Tuning a minibinder against a Tissierellia metallopeptidase

The target was a metallopeptidase family protein from Tissierellia. Its binding site combined an exposed beta strand, a helical face with polar and hydrophobic patches, and neighbouring loops.

Target sequence: MRNFPDIDRVQEMLDEIAMGLPKEFFDGLNNGIVLIEEEKFHPETMMNLSKLNIMGEYVREITGNSIRIYYGSFKRLYEGSPEAYIKLRLEDTLLHEFRHHLEHRAGVNDLILEDKRNMERYRERWER

Starting binder, 75 residues: MPQIIRVTFFNGDRFYVLEFEARDDEAEEVFRRLSALRRQAPDLDRETFERDLRALVRYLRENMGLERARVRPLD

Predicted complex (target, then binder):
Amino acid sequence: MRNFPDIDRVQEMLDEIAMGLPKEFFDGLNNGIVLIEEEKFHPETMMNLSKLNIMGEYVREITGNSIRIYYGSFKRLYEGSPEAYIKLRLEDTLLHEFRHHLEHRAGVNDLILEDKRNMERYRERWER
Amino acid sequence: MPQIIRVTFFNGDRFYVLEFEARDDEAEEVFRRLSALRRQAPDLDRETFERDLRALVRYLRENMGLERARVRPLD
Repeated sequence: MRNFPDIDRVQEMLDEIAMGLPKEFFDGLNNGIVLIEEEKFHPETMMNLSKLNIMGEYVREITGNSIRIYYGSFKRLYEGSPEAYIKLRLEDTLLHEFRHHLEHRAGVNDLILEDKRNMERYRERWER
Repeated sequence: MPQIIRVTFFNGDRFYVLEFEARDDEAEEVFRRLSALRRQAPDLDRETFERDLRALVRYLRENMGLERARVRPLD
């Protein structure tokens, strides 16, 4: 009754998904897509007694940027599901984290524009 | 507690998978070295990059004791 692909098979699914993505998505993702064996739970931010699984996350560190995928979380949530369904959910999670990566890349430009707007607002205050 | 970690990355030319078994502190060092390797030589041809990548894996095995460290291309 433990019908869930092993971690090597999940790695194969992730690799197939990754190779099908536009290659420019990987710009700035120096530490790649990391498949981690353990599950991860969302830290409780309120006095909430239920635990929520973290399926993936986009991590920005001094050592580099990466997308982490938690095998254990997928196994807990999708045990008993067909492989085709599991692959769709892996793809959904991976694309969600890539969206964060792409937003981060774009955000550098937004911060530069915000600095320019702040200087312009300072000049305008003098004019009233 | 060590765990197996698998990293799939694209260097602008080819996809690779780096696999190793490590504690969290050891994994942080691996990620730092991988990122540094990729930043220092962004325009290396495939042969030179793969030579450097194999040297990194050798360092992980021999100097960090990560005996299961290995790397392969996906294609």

All structures and outcomes here were predictions, with no binding measurements behind them. The binder's first strand paired with target I33 and L35, its second strand faced the helical surface, and its first helix lay by the loops. A script made each variant from the best design so far, the incumbent. Residues belong to the binder unless marked as the target's.

Variant 1 was L34→I + S35→G + D75→N. In the helix, L34 grazed target N30 and N31, and S35 hydrogen-bonded to the backbone of target T63; terminal D75 had no steady partner. Put simply, the swaps made the binder stick far more tightly in the prediction, and this became the incumbent. The new residues made only glancing contacts, but I4 gained backbone pairing with target E37 and packing against target I7 and E37. Glycine may have let the binder settle differently, though no swap was tested alone.

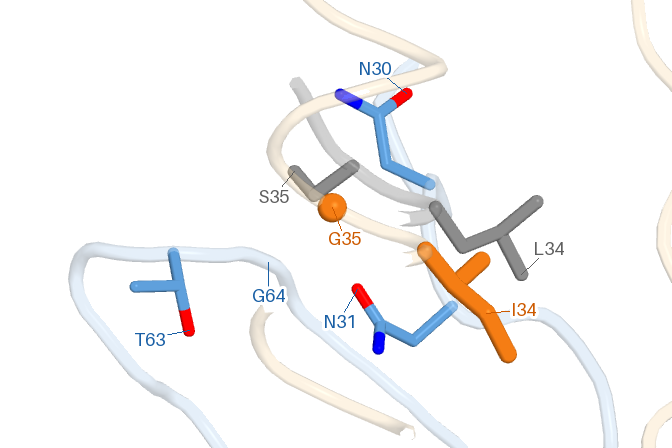
S35→G and L34→I beside target N30, N31, T63 and G64, with old side chains gray, new ones orange and target residues blue. Throughout, dashed lines are the polar contacts of just the one model drawn; the discussion ignores those that don't recur across predictions.

Variant 2 was Q3→N + R6→V + F15→R. On the first strand, Q3 hydrogen-bonded to the backbone of target E37 and E38, and R6 formed a salt bridge with target D8. On the second, F15 covered target A18, M19, K23 and F26. The bottom line was far poorer predicted binding. No reliable binding arrangement emerged, perhaps partly because arginine brought charge to a largely hydrophobic patch.

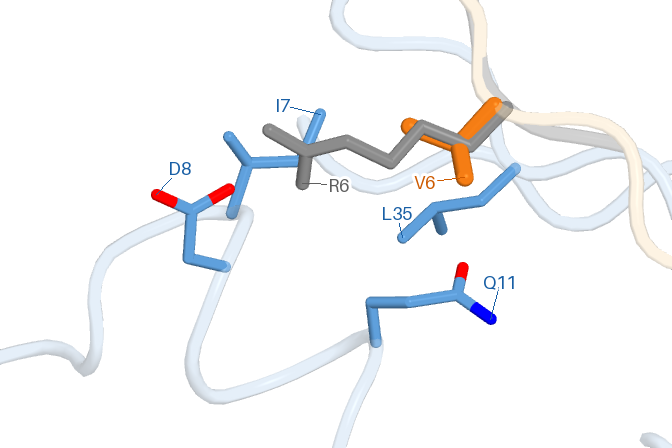
R6→V beside target I7, D8, Q11 and L35.

Variant 3, F15→P + R32→A, changed the same ring and a helix residue resting on target T63. Predicted binding worsened sharply. A32 still reached target T63, but P15 lost the patch. Proline offers no aromatic surface and tends to disrupt strands, making it the likelier cause.

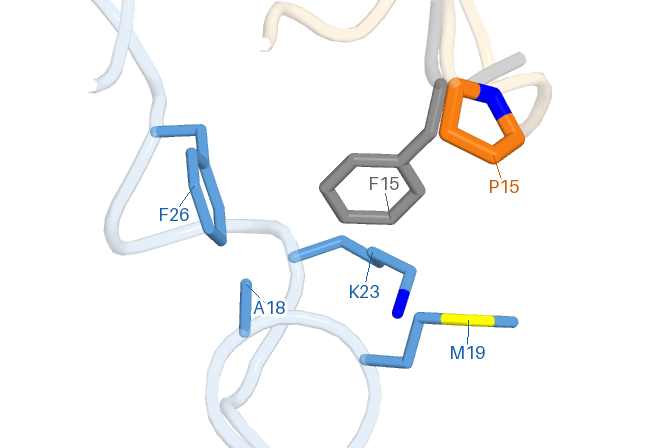
F15→P beside target A18, M19, K23 and F26.

Variant 4 was I4→V + E28→D + N75→S. I4 lay against target I7 and E37, helix residue E28 formed a salt bridge with target R68, and N75 brushed target M19. The modelled complex appeared much less stable than the incumbent's. V4 lost its backbone pairing, Q3 its hydrogen bonds, and D28 the bridge, while staying near the like-charged target E61. The start of the strand had probably loosened.

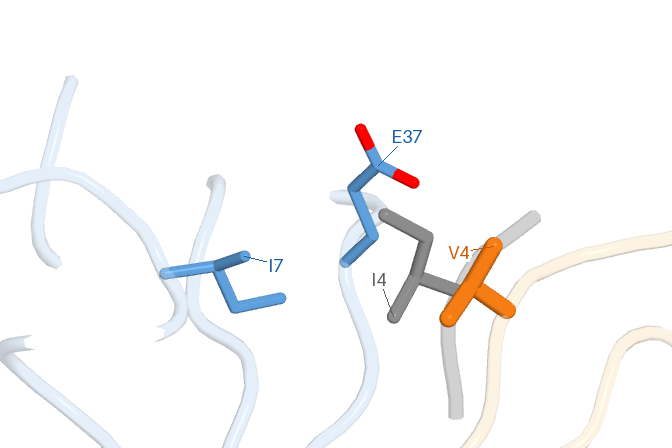
I4→V beside target I7 and E37.

Variant 5 was R6→Q + F10→K + E28→V. R6 and E28 paired with target D8 and R68 respectively, while first-strand F10 leaned on target K23 and F26. In short, the binder was predicted to stick far less tightly. Its placement was too uncertain to read contacts from, but losing an aromatic ring along with those charge pairs was a plausible cause.

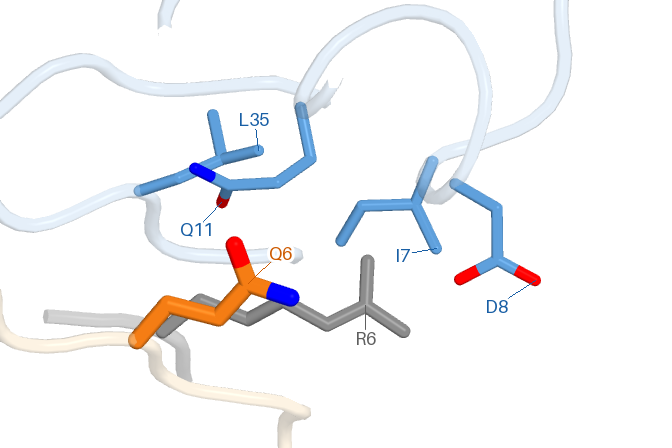
R6→Q, overlaid on the earlier design's pose, beside target I7, D8, Q11 and L35.

Variant 6 was Q3→I + F10→W + R39→S. Q3 held the backbone of target E37 and E38, F10 met target K23 and F26, and helix residue R39 held the backbone of target T63. The upshot was much poorer computed binding. W10 kept the same partners, but I3 offered only packing and S39 lost touch. The missing hydrogen bonds may explain the drop, although tryptophan's bulk could have contributed.

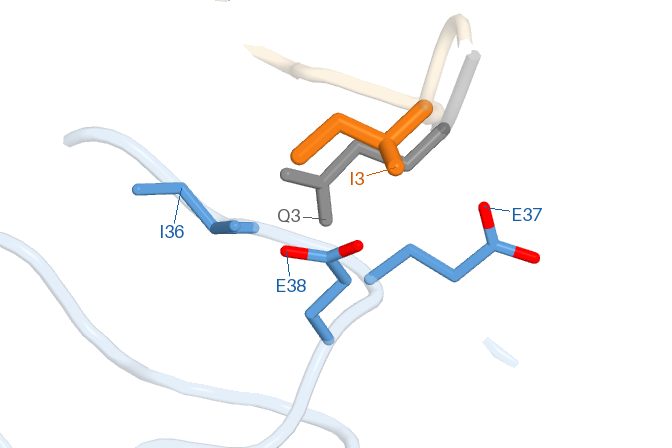
Q3→I beside target I36, E37 and E38.

Variant 7, F15→W + R32→S, altered the residues on the hydrophobic patch and on target T63. Predicted binding held, and the incumbent stayed. W15 covered target A18, M19 and F26, though not K23, and S32 still met target T63. Another large aromatic could apparently do the job of F15.

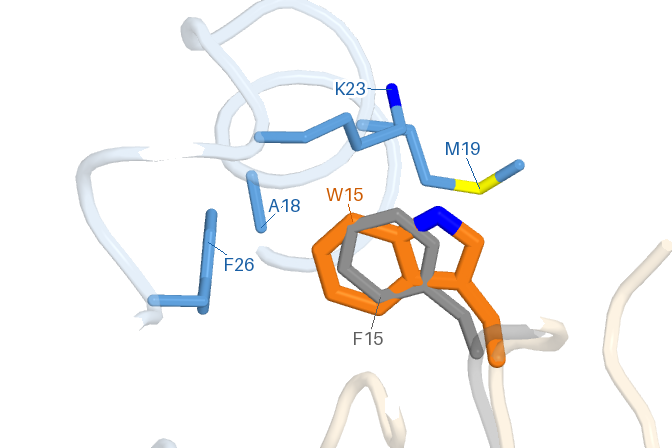
F15→W beside target A18, M19, K23 and F26.

Variant 8 was F9→Y + L74→S. First-strand F9 skimmed target N30 and G32, while L74, in the tail, rested on target D15 and M19. The computed complex looked far less stable than the incumbent's. Y9 hardly engaged, and S74 hydrogen-bonded to target D15 while T8 lost its own bond to that residue. A polar contact seemed a poor replacement for the tail's hydrophobic packing.

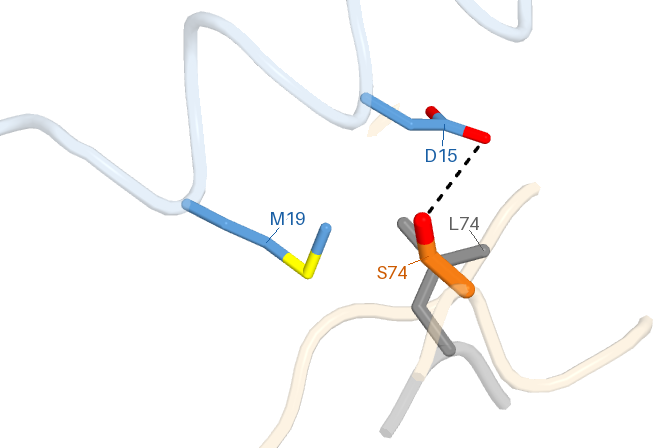
L74→S beside target D15 and M19.

Variant 9, F15→L + F31→E, replaced the ring on the hydrophobic patch and a helix ring lying against target V34 and R68. Simply put, the binder was expected to stick much more weakly. It found no trustworthy position on the target. Shrinking one hydrophobic contact and charging another probably undermined both.

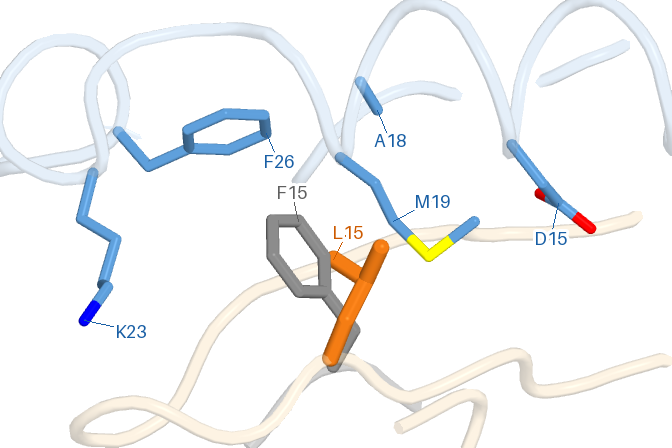
F15→L beside target D15, A18, M19, K23 and F26.

Variant 10 was T8→F + V17→Y + R32→S. First-strand T8 hydrogen-bonded to target Q11 and D15, second-strand V17 grazed the same pair, and R32 met target T63. The net result was poorer predicted binding. Y17 reached target Q11, and F8 lay against target D15 and A18, which L74 and F15 respectively no longer touched. The new ring likely crowded its neighbours, besides giving up threonine's side-chain hydrogen bonds.

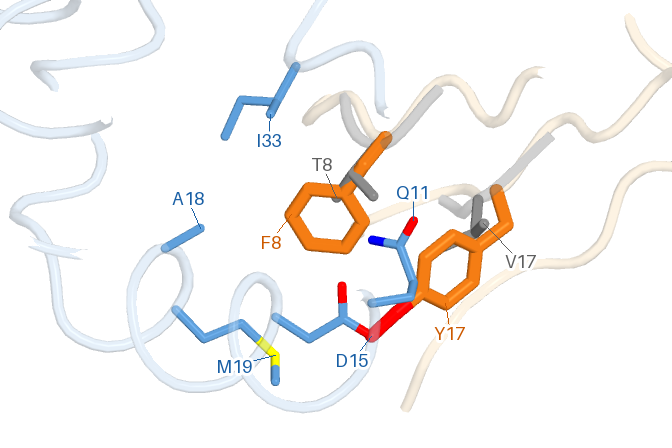
T8→F and V17→Y beside target Q11, D15, A18, M19 and I33.

Variant 11 was F15→L + R72→I + N75→T. F15 covered the patch, while third-strand R72 and terminal N75 brushed target D15 and M19 respectively. Modelled binding worsened. L15 met only target D15, and I72 and T75 had no steady partners. Hydrophobicity alone seemed insufficient at position 15 without a ring's breadth.

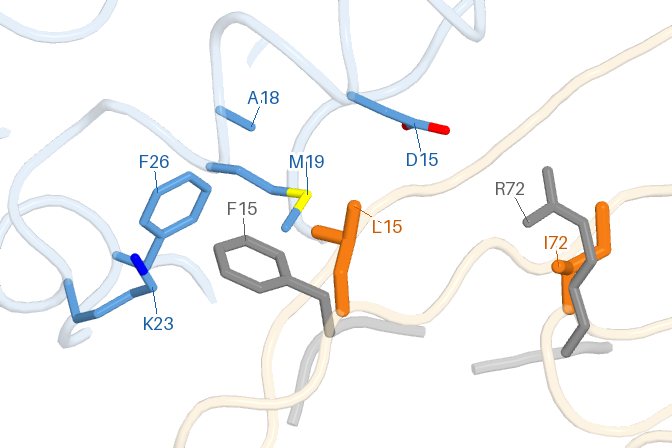
F15→L and R72→I beside target D15, A18, M19, K23 and F26.

Variant 12, R32→Q + R39→W, changed helix arginines that both touched target T63. The predicted complex appeared about as stable as before, so the incumbent remained. Q32 kept its contact, while W39 moved onto target N30. That packing may have offset the lost hydrogen bond, something serine had not offered.

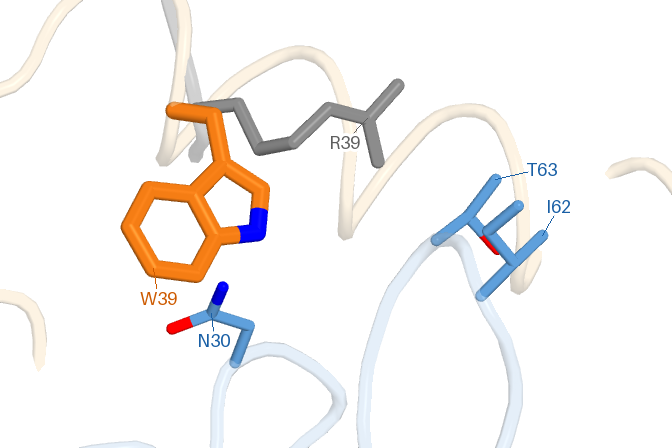
R39→W beside target N30, I62 and T63.

Variant 13 was R38→M + L74→F. Helix residue R38 lay against target N30 and hydrogen-bonded to its backbone, and L74 rested on target D15 and M19. Put plainly, the binder was predicted to stick more tightly, and this became the incumbent. Both new residues kept those packing partners. R6 and V17 gained packing, while I4 lost some and T8 lost its bond to target D15. Phenylalanine may have covered target M19 better, but either swap could have driven the gain.

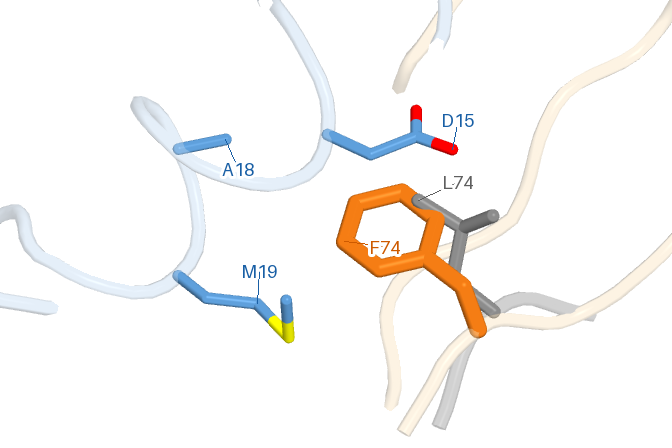
L74→F beside target D15, A18 and M19.

Variant 14 was F31→H + R32→Y. F31 touched target V34 and made a backbone hydrogen bond to target N31, while R32 met target T63. On balance, predicted binding was unaffected, and the swaps were not kept. Those contacts all survived, suggesting that another ring could serve at position 31.

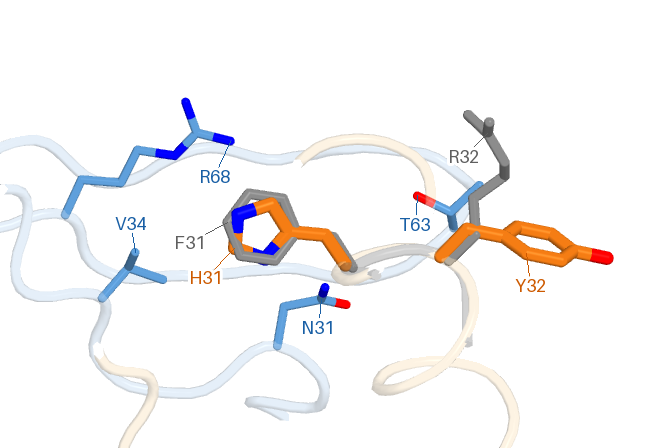
F31→H and R32→Y beside target N31, V34, T63 and R68.

Variant 15 was R6→E + E28→R + R32→M. R6 paired with target D8, E28 now lacked a steady partner, and R32 touched target T63. Computed binding worsened greatly. No dependable arrangement emerged, so repulsion between E6 and target D8 was only a plausible explanation.

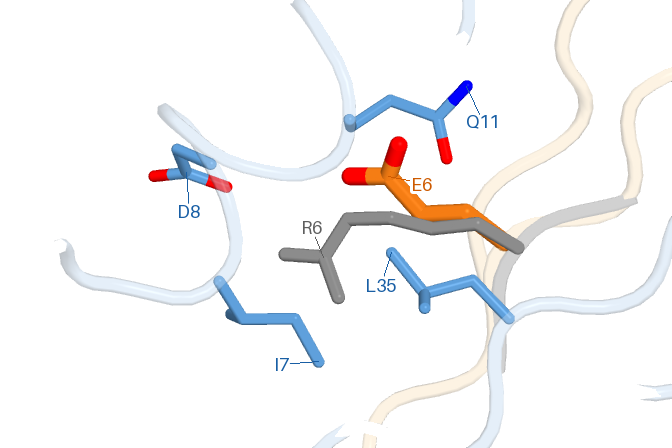
R6→E, overlaid on the earlier design's pose, beside target I7, D8, Q11 and L35.

Variant 16, R6→Q + M38→I, changed the partners of target D8 and N30. The modelled complex seemed as stable as before, and the incumbent stayed. Q6 hydrogen-bonded to target D8 and kept the strand pairing, I38 met target N30, and E28 regained its bridge to target R68. A neutral polar residue apparently sufficed at position 6, pointing to the other swaps, or the combination, as the trouble in variant 5.

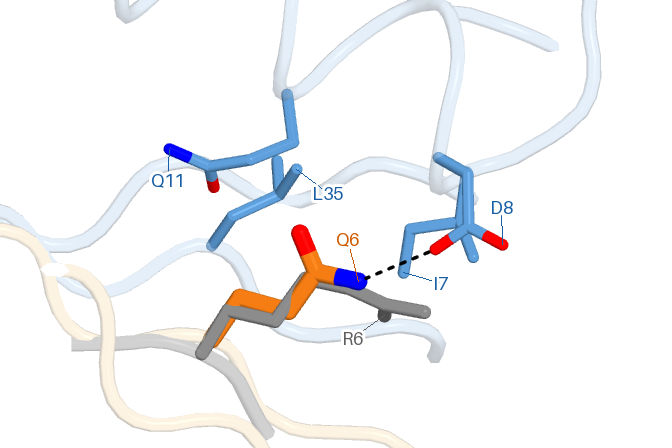
R6→Q beside target I7, D8, Q11 and L35.

Variant 17 was F15→V + R72→T. F15 covered the patch, and R72 now formed a salt bridge with target D15. In plain terms, the binder was predicted to stick far less tightly. V15 reached only target M19, T72 lost the bridge, and F74 lost its packing. The shorter side chains probably left this flank poorly supported.

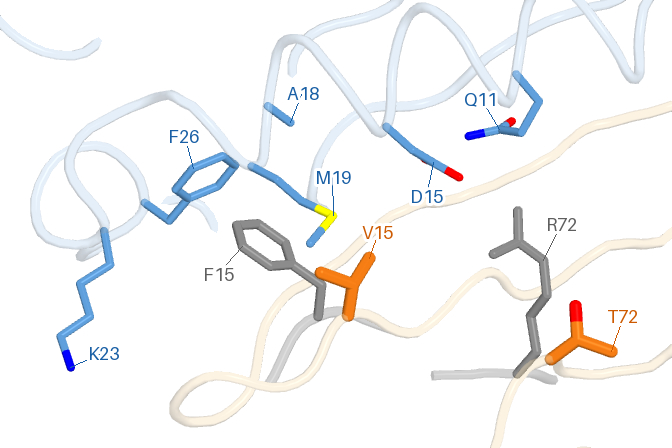
F15→V and R72→T beside target Q11, D15, A18, M19, K23 and F26.

The best design overall was variant 13, carrying L34→I + S35→G + R38→M + L74→F + D75→N. It was predicted to bind far better than the start, with a confidently modelled interface.

Final sequence: MPQIIRVTFFNGDRFYVLEFEARDDEAEEVFRRIGALMRQAPDLDRETFERDLRALVRYLRENMGLERARVRPFN

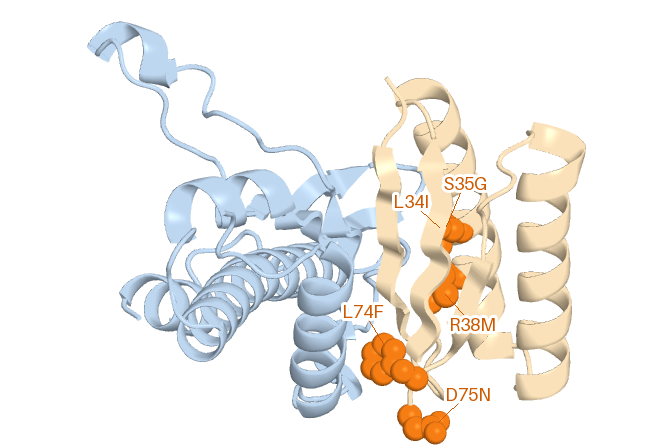
The final complex, with the target pale blue, the binder pale orange and side chains that differ from the start as orange spheres.

Taken together, the predictions favored a first strand paired with target I33 and L35, with glutamine at position 3, isoleucine at 4, arginine or glutamine at 6 facing target D8, and a small polar threonine at 8. They favored broad hydrophobic cover around target M19 and F26, from F10, phenylalanine or tryptophan at 15, and F74, with R72 nearby to meet target D15. In the helix they favored G35 alongside I34, a ring at 31, methionine or isoleucine at 38, and a large residue at 39, while position 32 tolerated variety. Because swaps always came in groups, these preferences remained inferences. The choices the predictions argued against were a non-aromatic residue at 15, negative charge at 6 or 31, lysine at 10, bulk at 8, and a small polar residue at 74.